Researcher: The target is tRNA-guanine transglycosylase from Limosilactobacillus: MSKKLTFQIKQQYRNMRVGTVTVNGRQLTTPAIVQTGSALTILTPTELKACGVQAIKQDAIDYWCDSQSGDLHDLLGWPGILVTSSGAERAYQWAKPRGRKQDGVSFHDPNSGQLKFYTPEAALTMQKELGTDISQGFARDDDYFAPVDDLNVAAEQTAGWLTAQPALAGDLAPVVGGGLKRVRQASQAAVPATVTGYSILGVGPDVPTAEQVRLLSELIDMLEPAKLRYLPTTGDFHQLVAMLLGGVDMIDSDLAGREAAMGNALVGLERLHLDRERFADDGHPLAERCSCPTCRAGVSRATIHHFLITGQPVGERYLLLHNLFAVNQLVAHVRSMIARKQVSDDLRKFAEQHDQ

The starting minibinder is: NLEELKKQIEAAYADVKAQAKQLKKETKALEAYLKKHGFNNDPDLKAQREEHRGKVQAAKDLLRKAKVKYRILIQKYEKALQ

In silico complex, binder last:
Amino acid sequence: MSKKLTFQIKQQYRNMRVGTVTVNGRQLTTPAIVQTGSALTILTPTELKACGVQAIKQDAIDYWCDSQSGDLHDLLGWPGILVTSSGAERAYQWAKPRGRKQDGVSFHDPNSGQLKFYTPEAALTMQKELGTDISQGFARDDDYFAPVDDLNVAAEQTAGWLTAQPALAGDLAPVVGGGLKRVRQASQAAVPATVTGYSILGVGPDVPTAEQVRLLSELIDMLEPAKLRYLPTTGDFHQLVAMLLGGVDMIDSDLAGREAAMGNALVGLERLHLDRERFADDGHPLAERCSCPTCRAGVSRATIHHFLITGQPVGERYLLLHNLFAVNQLVAHVRSMIARKQVSDDLRKFAEQHDQ
Amino acid sequence: NLEELKKQIEAAYADVKAQAKQLKKETKALEAYLKKHGFNNDPDLKAQREEHRGKVQAAKDLLRKAKVKYRILIQKYEKALQ
Repeated sequence: MSKKLTFQIKQQYRNMRVGTVTVNGRQLTTPAIVQTGSALTILTPTELKACGVQAIKQDAIDYWCDSQSGDLHDLLGWPGILVTSSGAERAYQWAKPRGRKQDGVSFHDPNSGQLKFYTPEAALTMQKELGTDISQGFARDDDYFAPVDDLNVAAEQTAGWLTAQPALAGDLAPVVGGGLKRVRQASQAAVPATVTGYSILGVGPDVPTAEQVRLLSELIDMLEPAKLRYLPTTGDFHQLVAMLLGGVDMIDSDLAGREAAMGNALVGLERLHLDRERFADDGHPLAERCSCPTCRAGVSRATIHHFLITGQPVGERYLLLHNLFAVNQLVAHVRSMIARKQVSDDLRKFAEQHDQ
Repeated sequence: NLEELKKQIEAAYADVKAQAKQLKKETKALEAYLKKHGFNNDPDLKAQREEHRGKVQAAKDLLRKAKVKYRILIQKYEKALQ
């Protein structure tokens, strides 16, 4: 029996939408973070949900390389939405040029050293065996900054797979082509009408934010408006805000974990560097009136500072709980603004001022 | 001239790749430092931590400049194709 994955738009304002994704009895409200990075290895599913996490990301190639299968909801104890990536990006990064074949990609597994051959079919099958709620199609993609000819070759090969076997698109079909409108148009034209949405590739953190915004706007104009827009690329804080305001429905982020690993708390749109001496006797919570697990437990800035400088891992964990809650509260605030047909000047300026 | 602009774009692309590689190198060095020493406030370790942070920031700034140059050239190229 095939799963029933639906995306229903509830409100729109400019390019932004508030919507609901429903699949396998699970639901999330968009725009939403697809959680990635260290949070998935440090926090329990209960803690993830307490911080507002609705969806987590797993990469099929990790399980395929180890010949592991089985339902990841059961294995991980995760009750929310599971999004899987095909692993194509990493496979192509590992491959030498001669390993890039018509029907897949050969590479040496970086953990075992074994030569392996990975195909669009294998990637989709692996995602299904893992019990994914939302699968992604396999794509040959190139860096946003790749030469024009390389972008054309990657787009033509990806389109060829989708044309020959539309089922290989997965739930979210890849759209490639870097910054080139003509290549993006050709890529999206090969996407089957039956997909739930698009996985917008090649718009990573190395792309200038203004260019990310321009490209997203162009893509929205050419993509089917009722379809889900997924950006499977994590970026810095201002890039996350820029893409949310630009009209993505789902976006990867490991921001909360990255900042916690650096000793930072996210407070509003700013960072507190908790390892600095000025926090040694600061008895205030991380943020005023914050309901995150860390602040609700009464943990102060001074306490976190102490754990950081004495090398106690609980310091990073307190920061991660706070940061994860803060990021998800920001996304909820974005949903509220869309519903009210408003955009905060502070968020817009934050997204525009920082081109890191 | 489109051929000259295309050559400039390829050079700018190579520079972006080089600066991105340098940023990854400096970021990994900071991560390795933090894994080994954490946020220990020993004056020598604290100075090393701030030096790593400075190198990451400098690499970020150089990458940003390279990206801006590339973006400007791409915009000129696409405009010239119209």

Modeller: All structures and binding outcomes here are predictions from modelled complexes, not measurements.

Researcher: What happens to binding if we go with F39Y+E78Y in the binder?

Modeller: It is predicted to get far weaker. The binder's loop residue Phe39 originally nestles against target Met262, Gly263, Asp275 and Leu308, while Glu78, on its second helix, grazes target Gly179 and Leu180. An added hydroxyl may suit the Phe39 site poorly, but the variant has no reliable pose to inspect.

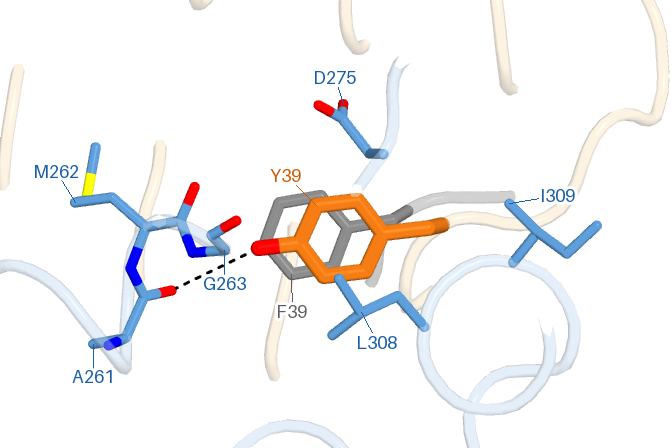
F39Y, with the old side chain gray, the new one orange, and target residues including Met262 and Leu308 blue. Only one of the repeated predictions is pictured each time, with dashes for its possible hydrogen bonds; a bond that most other predictions lack is treated as absent in the text.

Researcher: Assume F39Y+E78L is introduced. Is binding predicted to drop?

Modeller: Yes, steeply, again without a trustworthy pose. Tyr39 is common to both variants, which casts suspicion on it, though both also remove the binder's Glu78.

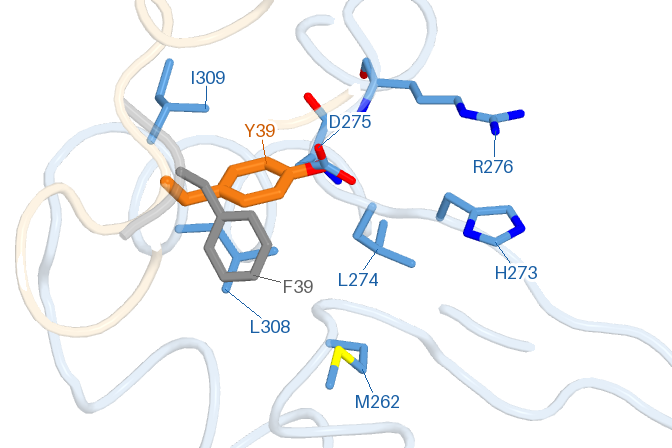
F39Y overlaid on the earlier pose, near target Met262, Asp275 and Leu308.

Researcher: Is F39L+N41V worth synthesizing for tighter binding?

Modeller: No, predicted binding is far worse. The binder loop gives up its aromatic ring, and valine cannot reproduce Asn41's hydrogen bond to target Glu277. Either loss could matter, but the variant's placement is too uncertain to tell.

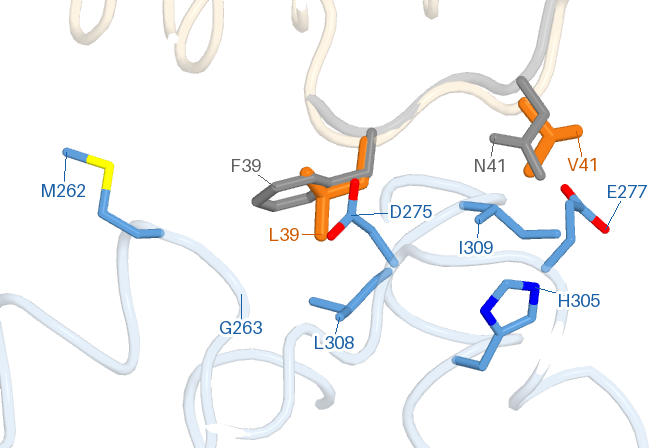
F39L+N41V overlaid on the earlier pose, near target Met262, Glu277 and Leu308.

Researcher: What does Y13F do to binding?

Modeller: It is predicted to stay roughly unchanged, so the starting design remains the baseline. On the binder's first helix, Tyr13 lies against target Phe145, Ala146 and Pro147, whereas phenylalanine meets Tyr144 and Phe145. A ring still covers this target loop, suggesting the hydroxyl is dispensable.

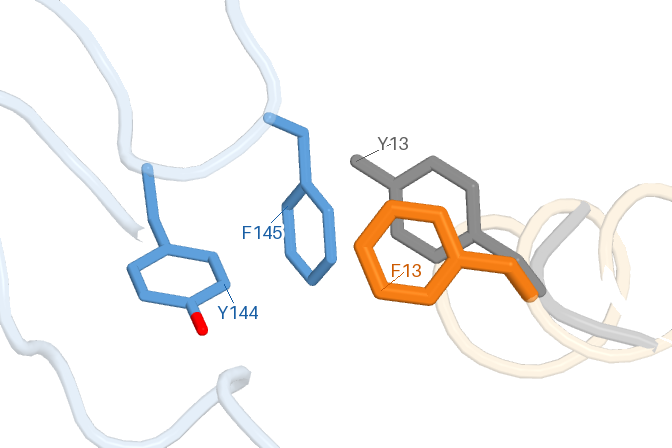
Y13F beside target Tyr144 and Phe145, with the old binder overlaid on the new pose.

Researcher: Suppose we introduce L34R+K67Q. Is binding expected to fall?

Modeller: No, it is expected to rise, and this becomes the baseline. Binder Gln67 keeps lysine's contact with target Phe145 and its hydrogen bond to the Asp206 backbone. Arg34, on the first helix, only brushes target Met262, where leucine packed. Elsewhere, binder Arg71 gains a salt bridge to target Glu211, and binder Ile74 reaches target Leu180. A neutral amide may sit more comfortably beside Phe145 than a charge does, but neither swap is isolated.

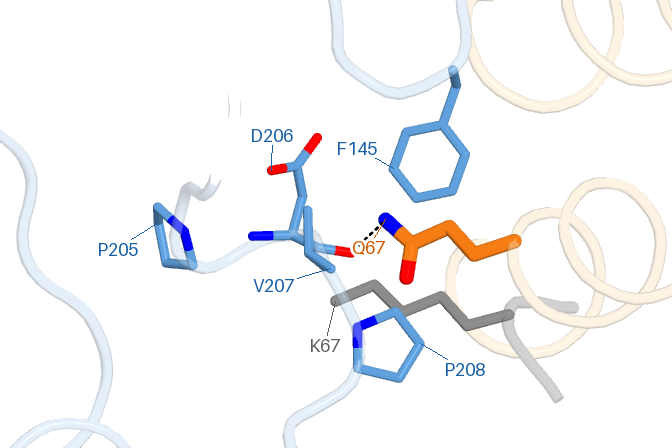
K67Q beside target Phe145, Asp206 and Pro208.

Researcher: Would N41F+R71N be worth making?

Modeller: No, it is predicted to bind worse than the baseline. Binder Phe41 leans on target Asp275, which asparagine only skimmed, while binder Asn71 still touches target Glu211 but loses the salt bridge. A greasy ring against a carboxylate is plausibly poor compensation.

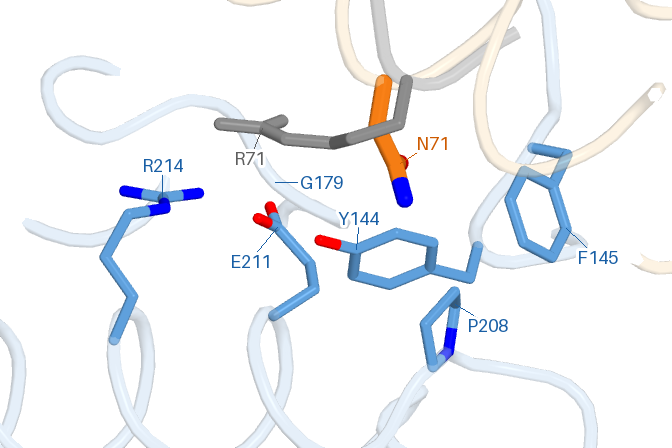
R71N near target Phe145, Glu211 and Arg214.

Researcher: How does binding respond to Y77N?

Modeller: It gets much weaker in the prediction. Tyr77, on the binder's second helix, rests on target Val148 and Leu180, whereas asparagine holds no lasting contact. It is probably too short and polar for that hydrophobic patch. The first helix loses contacts too, including Lys6's salt bridge to target Asp149.

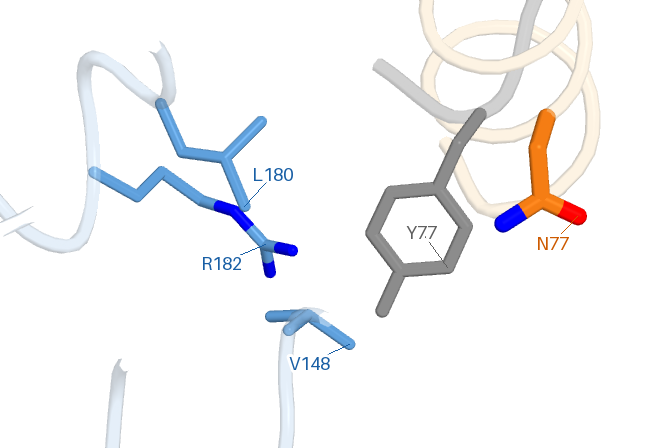
Y77N near target Val148, Leu180 and Arg182.

Researcher: With R64F, is binding predicted to drop?

Modeller: Yes, it is. Arg64, on the binder's second helix, hardly reaches target His354 and Gln356, while phenylalanine settles against Pro208 and His354. However, the binder shifts, and its Lys6, Glu10 and Tyr13 lose their respective contacts with target Asp149, Pro147 and Asp143. The local packing seems to come at the expense of the first helix's fit.

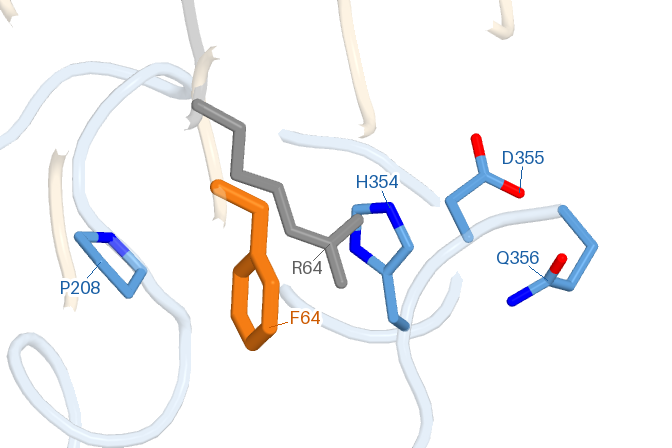
R64F near target Pro208, His354 and Gln356.

Researcher: Does Y77K merit synthesis if I want tighter binding?

Modeller: No, computed binding is far worse, and no dependable pose emerges. Lysine is long, but it replaces a broad ring with a flexible, charged chain. Together with Y77N, this suggests that target Val148 and Leu180 need a substantial nonpolar surface opposite them.

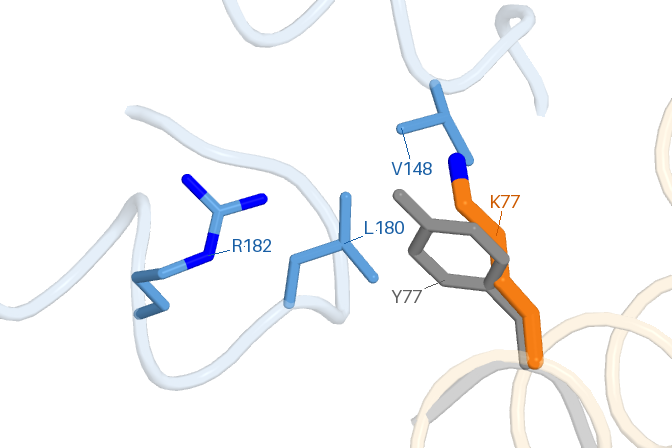
Y77K overlaid on the earlier pose, near target Val148 and Leu180.

Researcher: What happens if we go with R71L?

Modeller: Predicted binding improves greatly, making this the baseline. Arg71, on the binder's second helix, pairs with target Glu211 but also sits near the target's positive Arg214. Leucine still touches Glu211 and adds packing against target Phe145. Relieving the repulsion and covering that ring probably outweigh the lost salt bridge. The earlier Asn71 also removed the charge, but it lacked this hydrophobic contact and came with another swap.

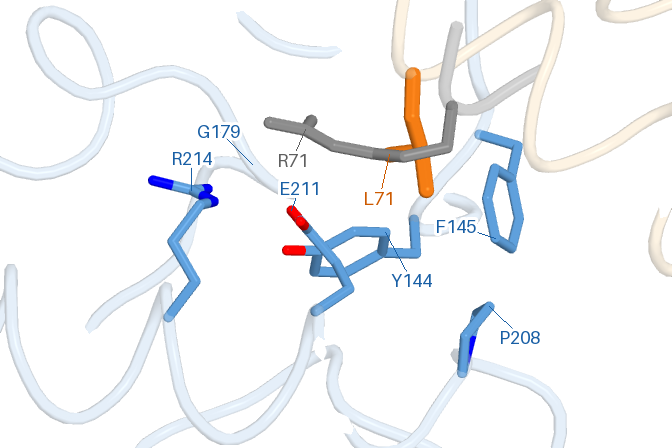
R71L among target Phe145, Glu211 and Arg214.

Researcher: Assume E10R+N41Q is added. Does predicted binding decline?

Modeller: No, it rises, and both swaps join the baseline. In the binder loop, asparagine made only glancing contacts, while the longer Gln41 hydrogen-bonds to the backbone of target Asp275 and lies against Ile309. Binder Arg10 rests on target Pro147 as glutamate did, and its charge may suit the target's nearby Asp149 and Asp150. Either swap could be responsible.

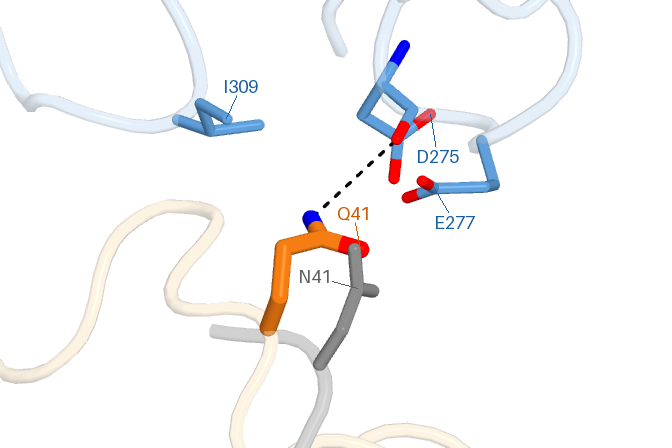
N41Q beside target Asp275, Glu277 and Ile309.

Researcher: Is I9M+I74L a good candidate to synthesize?

Modeller: No, it is expected to bind more weakly. Binder Met9 engages target Val148 more fully, and binder Leu74 touches target Gly179 as well as Leu180. Meanwhile, binder Tyr70 loses its hydrogen bond to the backbone of target Tyr144 and its packing against Ala146. The reshaped side chains may disturb the neighbouring fit.

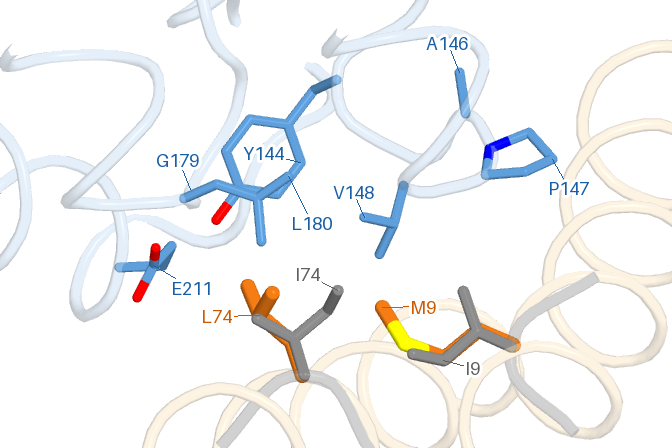
I9M+I74L near target Val148, Gly179 and Leu180.

Researcher: What becomes of binding with R10Y+R34T?

Modeller: It is predicted to weaken sharply. Binder Tyr10 keeps the contact with target Pro147, but Thr34 scarcely reaches target Met262, which Arg34 presses against in this baseline. Lost reach and the removal of positive charges may contribute, though the modest contact changes don't explain so large a fall.

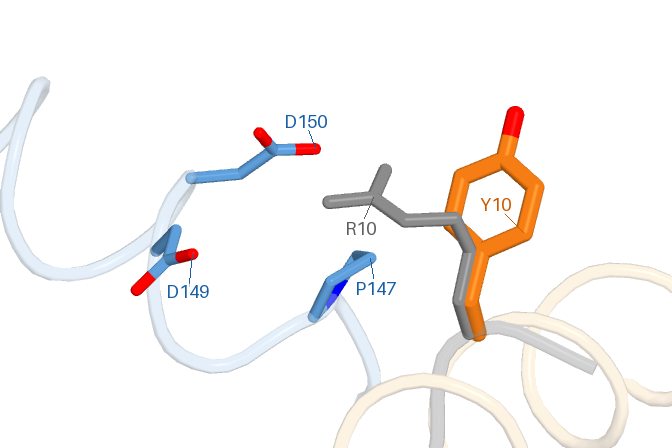
R10Y near target Pro147, Asp149 and Asp150.

Researcher: If D61T+Y70F is introduced, is binding predicted to drop?

Modeller: Yes. Binder position 61 has no persistent target contact either way. Phe70 preserves the ring's packing with target Phe145 and Ala146, but loses tyrosine's hydrogen bonds to the backbone of Tyr144 and Ala146. The missing hydroxyl is the likelier cause, although the swaps come together.

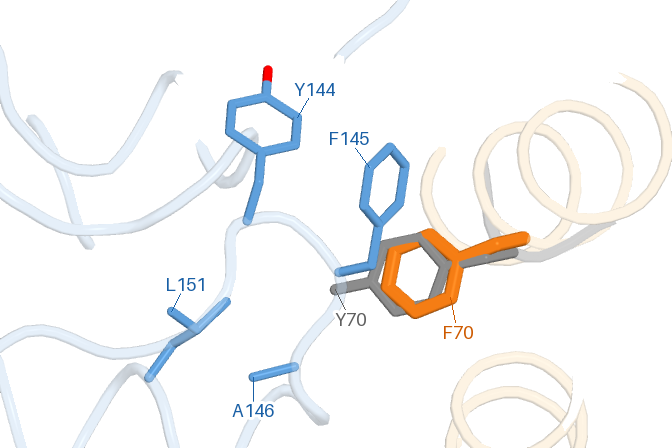
Y70F beside target Tyr144, Phe145 and Ala146.

Researcher: Is Y13F+I74V worth making for tighter binding?

Modeller: Probably not; predicted binding looks about the same, so the baseline stays. Binder Phe13 retains tyrosine's contacts with target Asp143, Phe145, Ala146 and Pro147, and the smaller Val74 still reaches target Leu180. Valine shares isoleucine's branching near the backbone, which might preserve the fit better than leucine does.

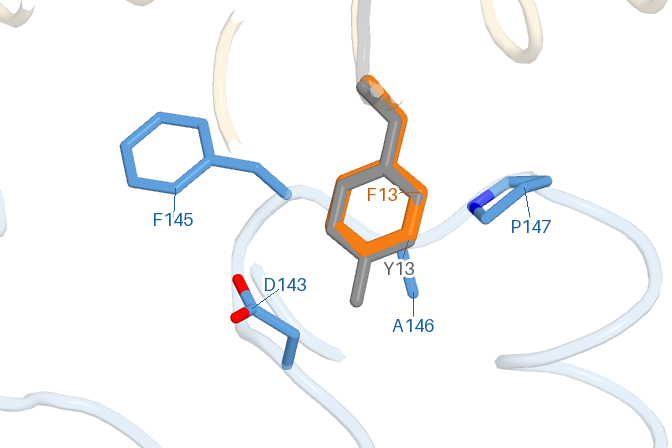
Y13F against target Asp143, Phe145, Ala146 and Pro147.

Researcher: What happens with Q41N+R64Y?

Modeller: Predicted binding hardly changes, and neither swap is kept. Binder Asn41 hydrogen-bonds to target Glu277 in place of the Asp275 backbone. Binder Tyr64 stays against target Pro208 but loses the salt bridge that Arg64 now makes with target Asp355. These contacts may be replaceable, or the swaps may offset each other.

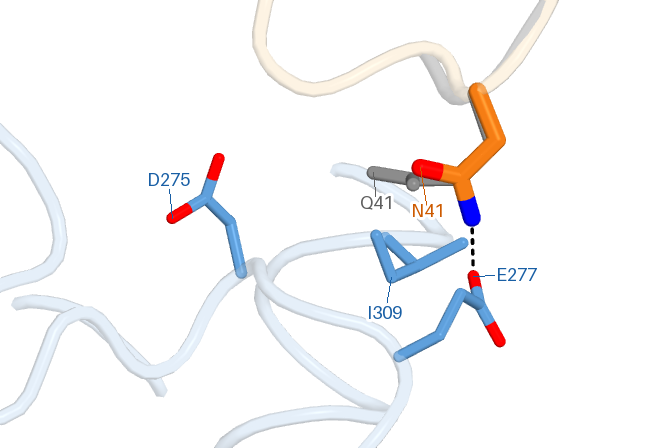
Q41N beside target Asp275, Glu277 and Ile309.

Researcher: Suppose Q57S is introduced. Is binding expected to suffer?

Modeller: No, it is predicted to stay about level, and the baseline stands. Gln57, on the binder's second helix, only skims target Gln356, so serine probably forfeits little by falling out of contact.

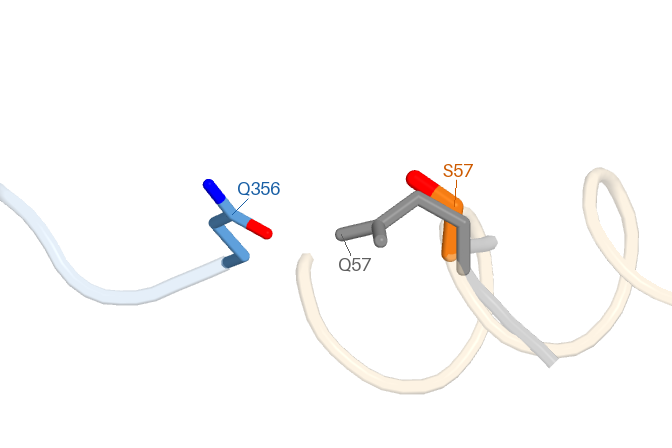
Q57S near target Gln356.

Researcher: Which design comes out best overall?

Modeller: The one carrying E10R+L34R+N41Q+K67Q+R71L, which has a confidently modelled interface and is predicted to bind far better than the start.

Its sequence is: NLEELKKQIRAAYADVKAQAKQLKKETKALEAYRKKHGFNQDPDLKAQREEHRGKVQAAKDLLRKAQVKYLILIQKYEKALQ

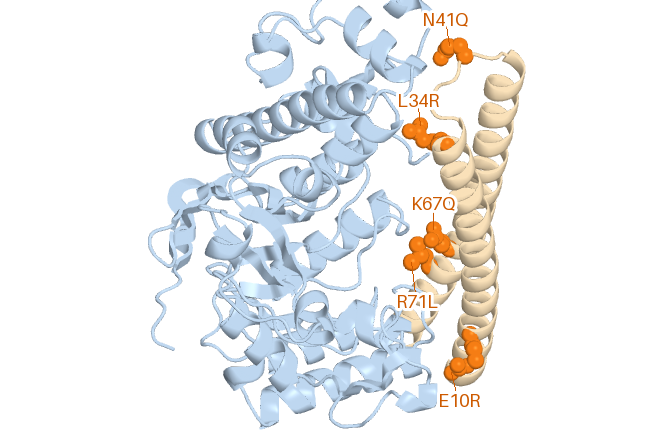
The final complex, with the target pale blue, the binder pale orange, and side chains that differ from the start as orange spheres.

Researcher: What does this target want from a binder?

Modeller: The predictions favor uncharged side chains around target Phe145, supplied by binder Tyr13, Val16, Gln67, Tyr70 and Leu71. Leucine at 71 is the clearest gain, even at the cost of a salt bridge. Position 13 accepts tyrosine or phenylalanine, whereas 70 appears to need tyrosine's hydroxyl to reach the target backbone.

At target Val148 and Leu180, they favor tyrosine at binder position 77 and isoleucine or valine at 74. Near target Met262 and Asp275, they favor keeping binder Phe39, with an amide at 41, though that evidence comes from paired swaps. Binder Lys6, Arg49 and Arg64 supply salt bridges to target Asp149, Asp275 and Asp355, respectively.

The predictions argue against asparagine or lysine at binder position 77, positive charge beside target Arg214, replacing binder Arg10 and Arg34 together, and extra packing that costs contacts along the target loop around Phe145.